# Side-chain swaps in a nanobody against an IrrE N-terminal-like domain-containing protein

The target is a bacterial IrrE N-terminal-like domain-containing protein, or possibly one domain of it.

Target sequence: MLNNNLEIAVNFIRQIGINVVFKDLGDDTFLPGLHIERGNIYVDLQKLKYPGDILHEAGHLACLEASERNVIRGEEIGSRPTAAAEEMAAIAWSYAACKHLGLPSSFVFHESGYKGEGSNLMHNFDNGQYFGVPILQWFGMSAELSQAGKLGLPVYPSMAKWLRD

Starting nanobody, numbered sequentially: QVQLQESGGGLVQAGGSLRLSCAASGRISDNNIVGWFRQAPGTEREFVAAIIVGIDFTYYADSVKGRFTISIDKAKNTVYLQMNSLKPEDTAVYYCAAEKALRRNVDYDYWGQGTQVTVSS

Backbone model:
Amino acid sequence: MLNNNLEIAVNFIRQIGINVVFKDLGDDTFLPGLHIERGNIYVDLQKLKYPGDILHEAGHLACLEASERNVIRGEEIGSRPTAAAEEMAAIAWSYAACKHLGLPSSFVFHESGYKGEGSNLMHNFDNGQYFGVPILQWFGMSAELSQAGKLGLPVYPSMAKWLRD
Amino acid sequence: QVQLQESGGGLVQAGGSLRLSCAASGRISDNNIVGWFRQAPGTEREFVAAIIVGIDFTYYADSVKGRFTISIDKAKNTVYLQMNSLKPEDTAVYYCAAEKALRRNVDYDYWGQGTQVTVSS
Repeated sequence: MLNNNLEIAVNFIRQIGINVVFKDLGDDTFLPGLHIERGNIYVDLQKLKYPGDILHEAGHLACLEASERNVIRGEEIGSRPTAAAEEMAAIAWSYAACKHLGLPSSFVFHESGYKGEGSNLMHNFDNGQYFGVPILQWFGMSAELSQAGKLGLPVYPSMAKWLRD
Repeated sequence: QVQLQESGGGLVQAGGSLRLSCAASGRISDNNIVGWFRQAPGTEREFVAAIIVGIDFTYYADSVKGRFTISIDKAKNTVYLQMNSLKPEDTAVYYCAAEKALRRNVDYDYWGQGTQVTVSS
């Protein structure tokens, strides 16, 4: 049985058009119990240690151009020339997803994530000290307060769309 | 690993300009984010500006937008912070920092020693 927050996250990810498949995974995945292959998120419920990581992984898929999303492999994400921008965008995306879904920000900003910086990220984001928003803005998915009117985009953490074109 | 050294700080009158340099001992690669941070006495260190080297994408704290410009000269292995229209509240020690873009890693792993910028009214 899925915990309630994981079920909410999975339903949302499927609703925006990303496939989530439950299956047994090995112990060698980058995140416990999660694997990306050809645009799908594979989840091993027995090995999944931090359920909010699914939103971070969904953020990576969501912030790829549509032409790349369905072919990306999990092991390629960190080696892409754009990996730095994509990581920041995925972090900001995952927080916006929490706000949209009414999930606590600790769902994605847990203490075992981000080399122990999860509570600092949570504190900063919950107090409006974001990063990654300029990149979502560049993708046309959201905007900083100072730019939203000019661009015709919602103010982050509100999102105009959940998948980058 | 990469060692960073800032230079170009000093005393300047309000409205003036300074250019800070961040020289790296190791190669700055496309996988790096290089940022500038500052800290005034009695405050927390705050973000100023960053460049994502691989795509030449820059972003800024709201307090410096329109006044500061970050850039990189990859041939010289040096990142710059051009600071225009300086204000007394820009007074701080400025730090250069670098991060390798690794999955789930948002910490700046390499820091310079800092350079003092003092803006007099």

All structures and binding outcomes here come from computation, not measurement.

## Design 1: I33D

The starting nanobody is our first template, and the CDR1 swap I33D sharply decreases its predicted affinity. Binder Ile33 rests against the target's Ala84 and Met88, whereas the variant cannot be placed reliably on the target. The likely problem is that aspartate must shed water to approach these nonpolar side chains, which offer its charge nothing in return.

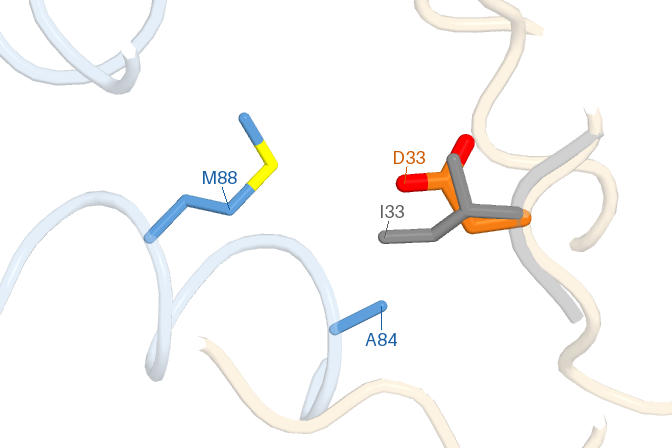
I33D overlaid on the template's pose, with the old side chain in gray, the new one in orange and target Ala84 and Met88 in blue. Throughout, dashed lines are the polar contacts of just the one model drawn; the text goes by what most predictions agree on, which may be fewer bonds.

## Design 2: Y59F, L102V and N105S

With Y59F in CDR2 and L102V and N105S in CDR3, the modelled interaction gets weaker. The binder's Phe59 still lies against target Met88 and Pro134, and its Ser105 still meets target Lys115. Position 102 loses only a glancing contact with target Glu87. These small differences do not explain the result.

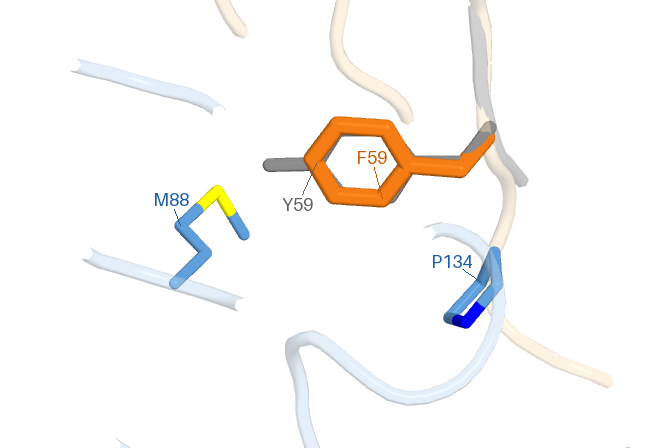
Y59F beside target Met88 and Pro134.

## Design 3: R103Y, R104Y and D109T

A design carrying R103Y, R104Y and D109T in CDR3 is predicted to bind much more weakly. In the template, binder Arg103, Arg104 and Asp109 form salt bridges with target Glu57, Asp53 and Lys115, respectively. All three replacements are neutral, and no convincing complex emerges. Lost charge pairing is a plausible cause, though we cannot divide the cost among the swaps.

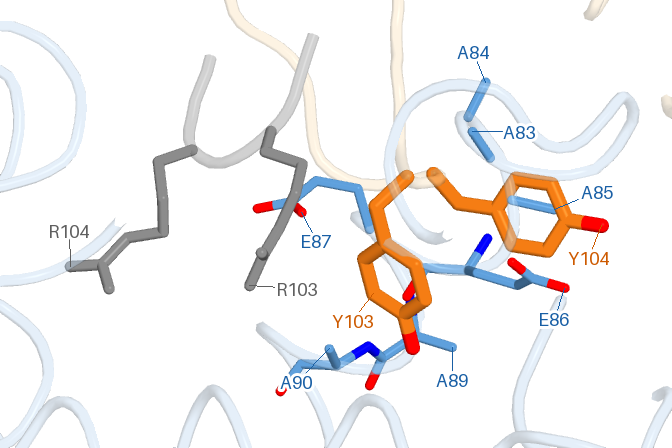
R103Y and R104Y superimposed on the template's pose, with target residues including Ala84, Glu86 and Glu87.

## Design 4: D30Y, A101V and D107G

Predicted affinity increases when D30Y in CDR1 joins A101V and D107G in CDR3. Binder Tyr30 leans on target Pro81, which the aspartate only grazed. The larger valine at 101 keeps the contact with target Ala84 and also reaches Glu87. Glycine at 107 removes a negative charge from beside target Glu117, probably relieving repulsion.

Any of these could outweigh the loss of binder Val106's contact with target Tyr114. This design becomes the template.

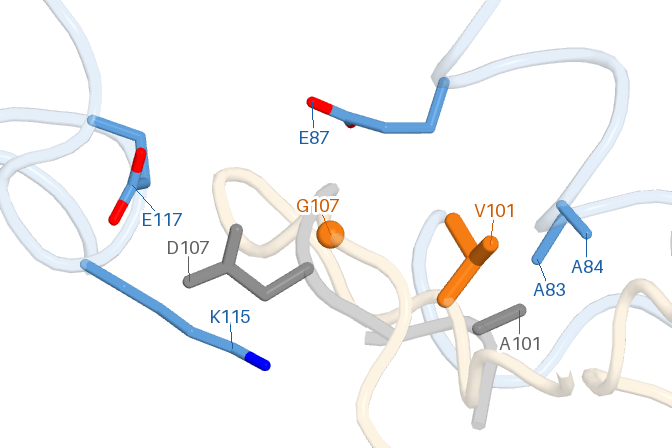
A101V and D107G with target Ala84, Glu87, Lys115 and Glu117.

## Design 5: R104G

On its own, R104G is computed to be highly unfavorable. The binder's arginine lies against target Phe30, His56 and Tyr114, pairs with Asp53 and hydrogen-bonds to His110. Glycine preserves the backbone hydrogen bonds to target Glu87 and Tyr114 but loses everything else. Since the backbone remains engaged, the cost appears to come mainly from the missing side chain.

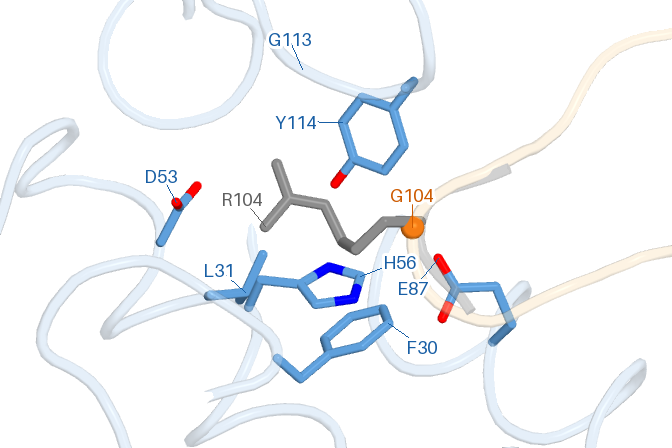
R104G among target Phe30, Asp53, His56, Glu87 and Tyr114.

## Design 6: Y30K, I33Y and F57H

Combining Y30K, I33Y and F57H makes the modelled interaction far weaker. The template uses Tyr30 against target Pro81, Ile33 against target Met88, and Phe57 of CDR2 against target Pro134, Ile135 and Trp138. The variant's placement is too uncertain to assign contacts. Crowding at 33 or greater polarity at 30 and 57 could each disturb these largely nonpolar contacts.

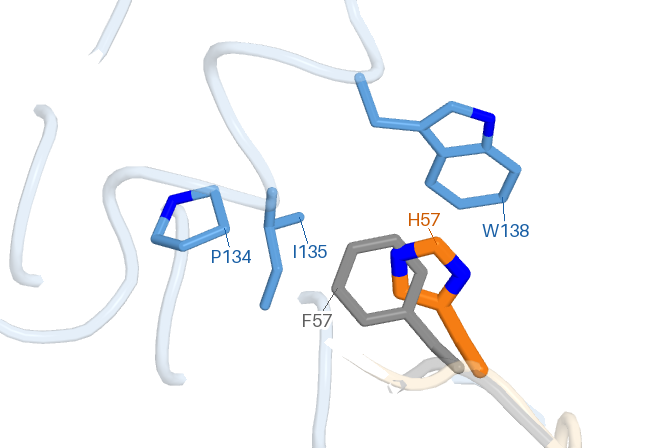
F57H next to target Pro134, Ile135 and Trp138.

## Design 7: F57Y and D109K

The pair F57Y and D109K brings a large decrease in predicted affinity. Binder Tyr57 keeps the phenylalanine's packing and adds a hydrogen bond to the backbone of target Pro134. Reversing the charge at 109, however, breaks the salt bridge to target Lys115. Elsewhere, binder Asn32 meets target Ala84, while binder Tyr30 leaves target Pro81.

The charge reversal is a natural suspect, but neither swap is isolated. Notice that an extra hydrogen bond does not guarantee a better design.

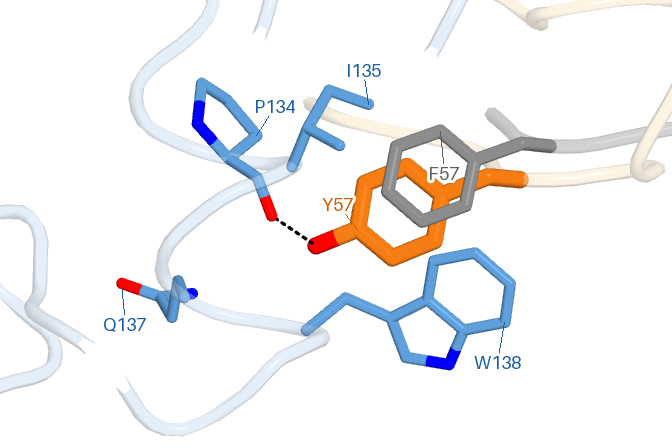
F57Y with target Pro134, Ile135, Gln137 and Trp138.

## Design 8: I52P

After I52P in CDR2, the nanobody is predicted to bind far more weakly. Its Ile52 sits against target Ala85 and Ile135, and with proline there is no dependable bound arrangement. Proline restricts the backbone and lacks an amide hydrogen, so it may distort the loop as well as alter the packing.

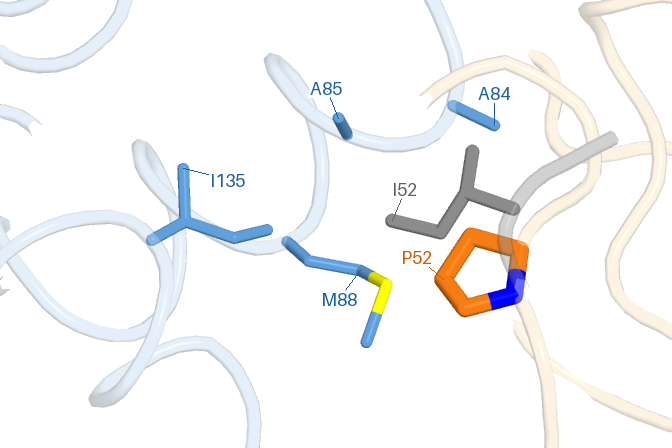
I52P near target Ala84, Ala85, Met88 and Ile135.

## Design 9: G54N and L102T

G54N and L102T together make the modelled interaction stronger. Binder Gly54 in CDR2 hardly reaches target Pro81, but asparagine hydrogen-bonds to that residue's backbone. Threonine at 102 only brushes target Glu87, as leucine did. The binder's framework Lys65 gains a hydrogen bond to target Ser146, while its Ile52 and Ile55 lose contact with target Ile135 and Thr82, respectively.

The new polar contacts may account for the gain, although neither swap can take sole credit. Both enter the template.

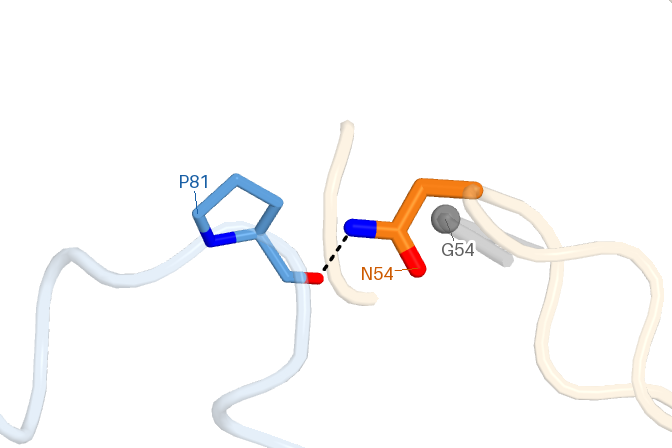
G54N beside target Pro81.

## Design 10: Y30E and F57V

With Y30E and F57V, predicted affinity decreases steeply. Binder Tyr30 has no stable target partner in the current template, whereas Phe57 covers target Pro134, Ile135 and Trp138. The variant yields no trustworthy complex. Valine may be too short to cover that hydrophobic patch, though the new charge at 30 could also contribute.

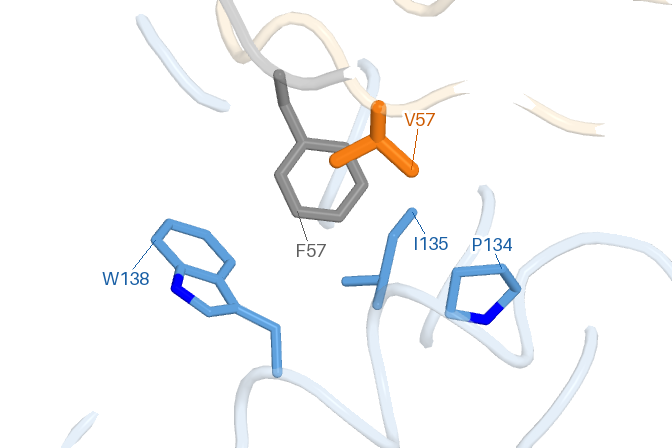
F57V with target Pro134, Ile135 and Trp138.

## Design 11: I33V

The single swap I33V is computed to be favorable. Binder Ile33 presses against target Met88, while valine, one carbon smaller, only skims Ala84 and Met88. Elsewhere, binder Arg104 regains a backbone-to-backbone hydrogen bond with target Tyr114.

Reduced local contact does not itself explain the gain. Perhaps a smaller side chain that stays nonpolar, unlike the earlier aspartate, lets the neighboring loops settle better. Val33 is carried forward in the template.

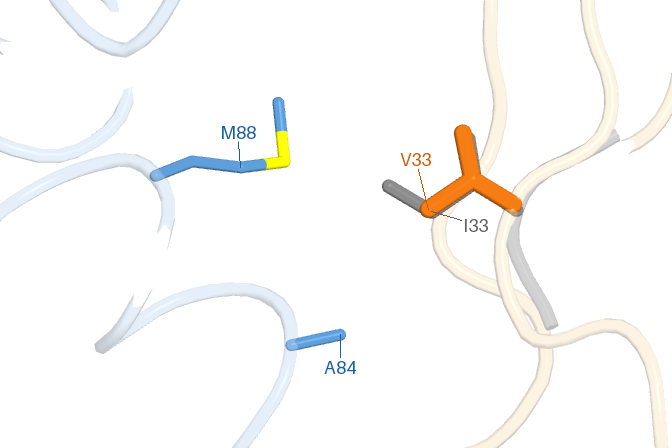
I33V next to target Ala84 and Met88.

## Design 12: V101Y and N105D

The modelled interaction gets much weaker with V101Y and N105D. Binder Tyr101 keeps target Ala84 and trades Glu87 for Met88 and Phe131, while binder Asp105 adds a salt bridge to target Lys115. Binder Val106, meanwhile, loses target Ile91. The contacts do not readily explain so large a drop, though the bulky ring might shift CDR3.

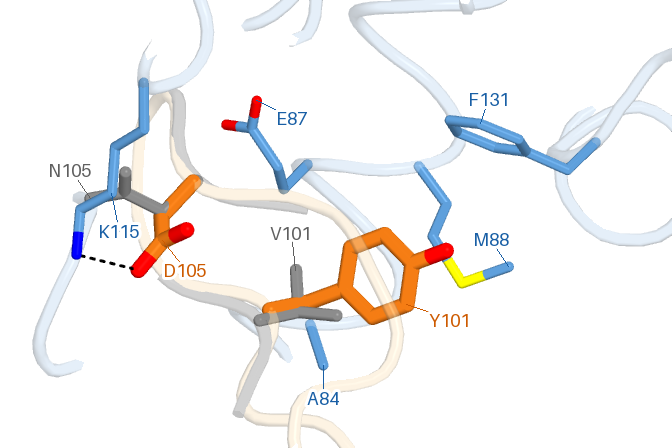
V101Y and N105D among target Ala84, Glu87, Met88, Lys115 and Phe131.

## Design 13: I52Y, R103Y and D109L

Taken together, I52Y, R103Y and D109L are computed to be strongly unfavorable. Both binder tyrosines find partners: Tyr52 spreads over target Ala84, Ala85, Met88 and Ile135, and Tyr103 hydrogen-bonds to target Glu57 while touching His60, Ile77 and Gly78.

Yet the salt bridges to target Glu57 and Lys115 disappear, and binder Arg104 loses its hydrogen bonds to target His110 and Tyr114. The added packing apparently cannot make up for these polar interactions.

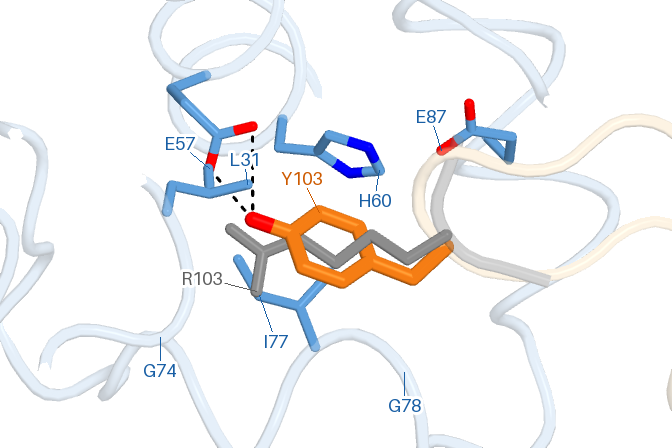
R103Y with target Glu57, His60, Gly74, Ile77 and Gly78.

## Design 14: V101K, R103K and R104F

Introducing V101K, R103K and R104F greatly decreases predicted affinity. No reliable binding geometry is found, so we reason from the template. Lysine at 101 brings charge to a spot where valine packs against target Ala84 and Glu87. At 103 it keeps the charge but lacks arginine's broad hydrogen-bonding group, and phenylalanine at 104 cannot form a salt bridge with target Asp53. Each may play a part.

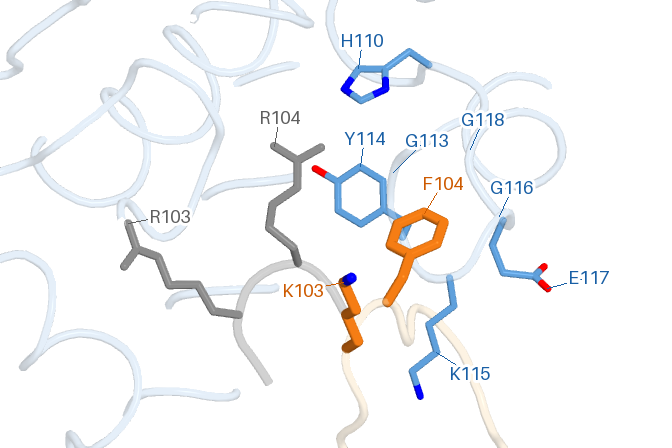
R103K and R104F laid over the template's pose, with target His110, Tyr114, Lys115 and Glu117.

## Design 15: R104F and N105W

The design with R104F and N105W is predicted to bind more weakly. Binder Phe104 occupies the arginine's site against target Phe30, Leu31, His56 and Tyr114, but forfeits the salt bridge to Asp53 and the hydrogen bond to His110. Binder Trp105 reaches target Tyr114 and Glu117 as well as Lys115, while binder Val106 loses target Leu121. A ring seems to replace only part of what arginine does, though the tryptophan complicates that reading.

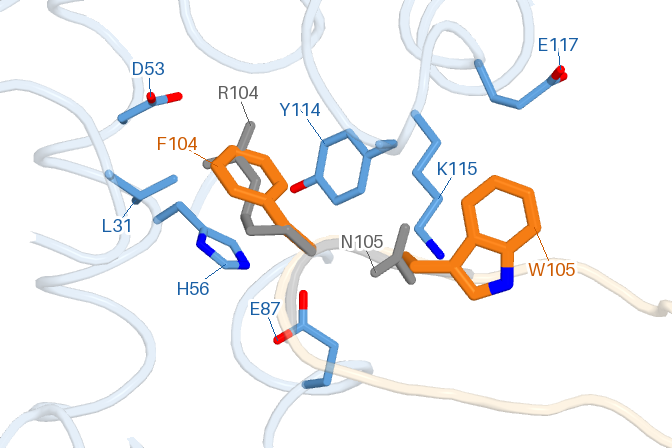
R104F and N105W near target Asp53, His56, Tyr114, Lys115 and Glu117.

## Design 16: N32K, K100R and T102S

N32K, K100R and T102S leave the modelled interaction weaker. The binder loses Asn32's packing against target Ala84 and Thr102's faint contact with target Glu87, and neither residue at 100 engages the target consistently. The backbone hydrogen bond between binder Arg104 and target Tyr114 also goes, suggesting that peripheral swaps can affect how CDR3 sits.

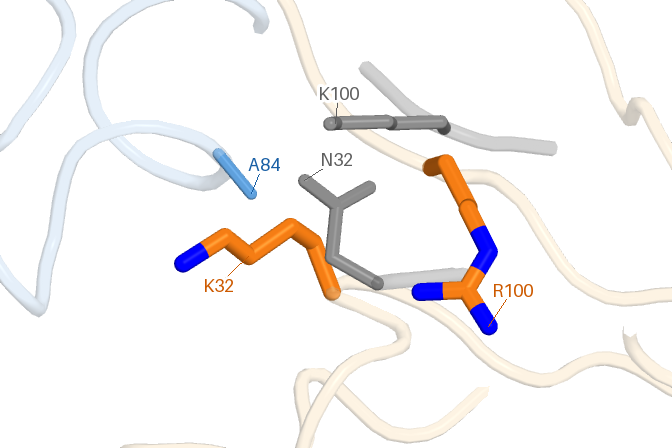
N32K and K100R with target Ala84.

## Design 17: R103P and N105D

Predicted affinity falls a long way with R103P and N105D. The template's Arg103 contacts target Phe30 and Ile77, pairs with Glu57 and hydrogen-bonds to the backbone of Gly74. The variant has no well-defined position on the target. Proline removes the charge and may bend the loop, but N105D also appears in Design 12 and could share the blame.

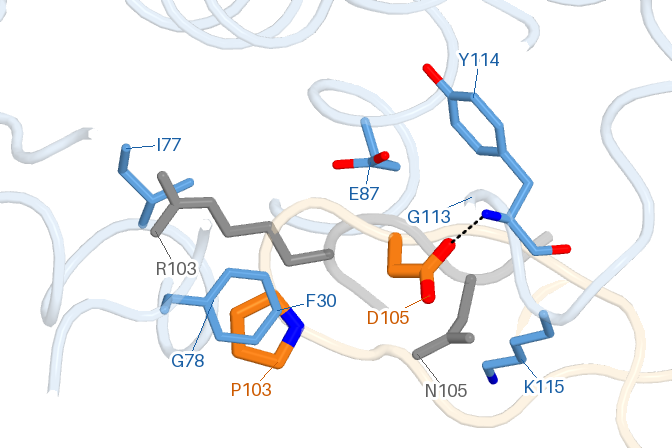
R103P and N105D with target Phe30, Ile77, Tyr114 and Lys115.

## Design 18: R104Y

By itself, R104Y is computed to be unfavorable. Binder Tyr104 fits against target Phe30, Leu31, His56 and Tyr114 and hydrogen-bonds to Asp53 and His110, but the salt bridge and the backbone bond to Tyr114 are gone. Binder Val106 picks up target Tyr114, while binder Asn32 loses target Ala84.

The penalty is smaller than glycine's on an earlier template, which suggests that filling this site and matching its charge both matter.

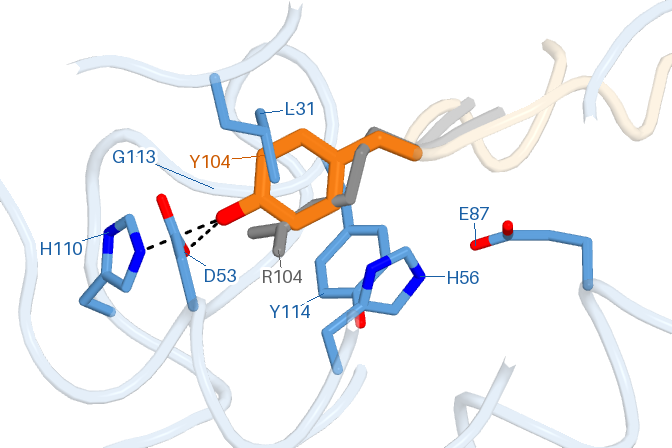
R104Y among target Leu31, Asp53, His56, His110 and Tyr114.

## The final template: D30Y, I33V, G54N, A101V, L102T and D107G

Design 11 is the best overall, combining I33V with the swaps from Designs 4 and 9. It is predicted to bind much more tightly than the starting nanobody, and its interface is modelled with confidence.

Final sequence: QVQLQESGGGLVQAGGSLRLSCAASGRISYNNVVGWFRQAPGTEREFVAAIIVNIDFTYYADSVKGRFTISIDKAKNTVYLQMNSLKPEDTAVYYCAAEKVTRRNVGYDYWGQGTQVTVSS

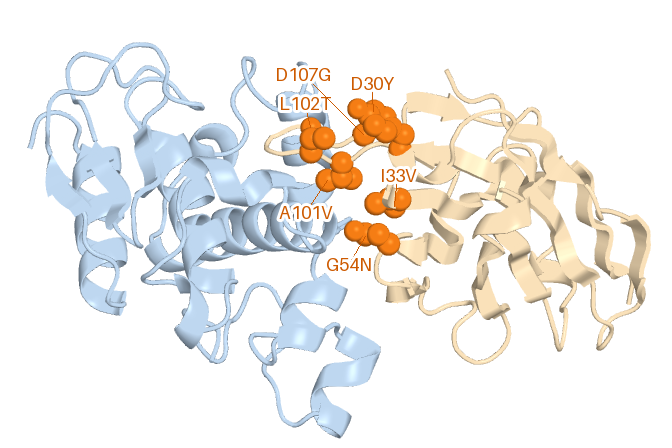
The final complex, with the target in pale blue, the binder in pale orange and the side chains that differ from the start as orange spheres.

## What this target wants from a binder

The predictions favor a CDR3 with complementary charges. The clearest case is binder Arg104, which fills an aromatic-lined site and pairs with target Asp53. Binder Arg103 opposite target Glu57 and binder Asp109 opposite target Lys115 also look valuable, although that evidence comes from combined swaps.

Nonpolar packing surrounds these charges. The preferred binder sets the aromatic Phe57 against target Pro134, Ile135 and Trp138, and Tyr59 against target Met88 and Pro134. Its aliphatic Ile52 meets target Ala85, its Val106 meets target Ile91, Leu121 and Phe131, and a small hydrophobic valine does best at 33. Binder Tyr30, Val101 and Gly107 are favored as a group, as are the hydrogen-bonding Asn54 and its companion Thr102.

The predictions argue against aspartate at binder position 33, proline at 52 and glycine or an aromatic ring at 104. More tentatively, they discourage shrinking Phe57, placing a large side chain at 101, or giving up the salt bridges at 103 and 109, even when new contacts appear in exchange.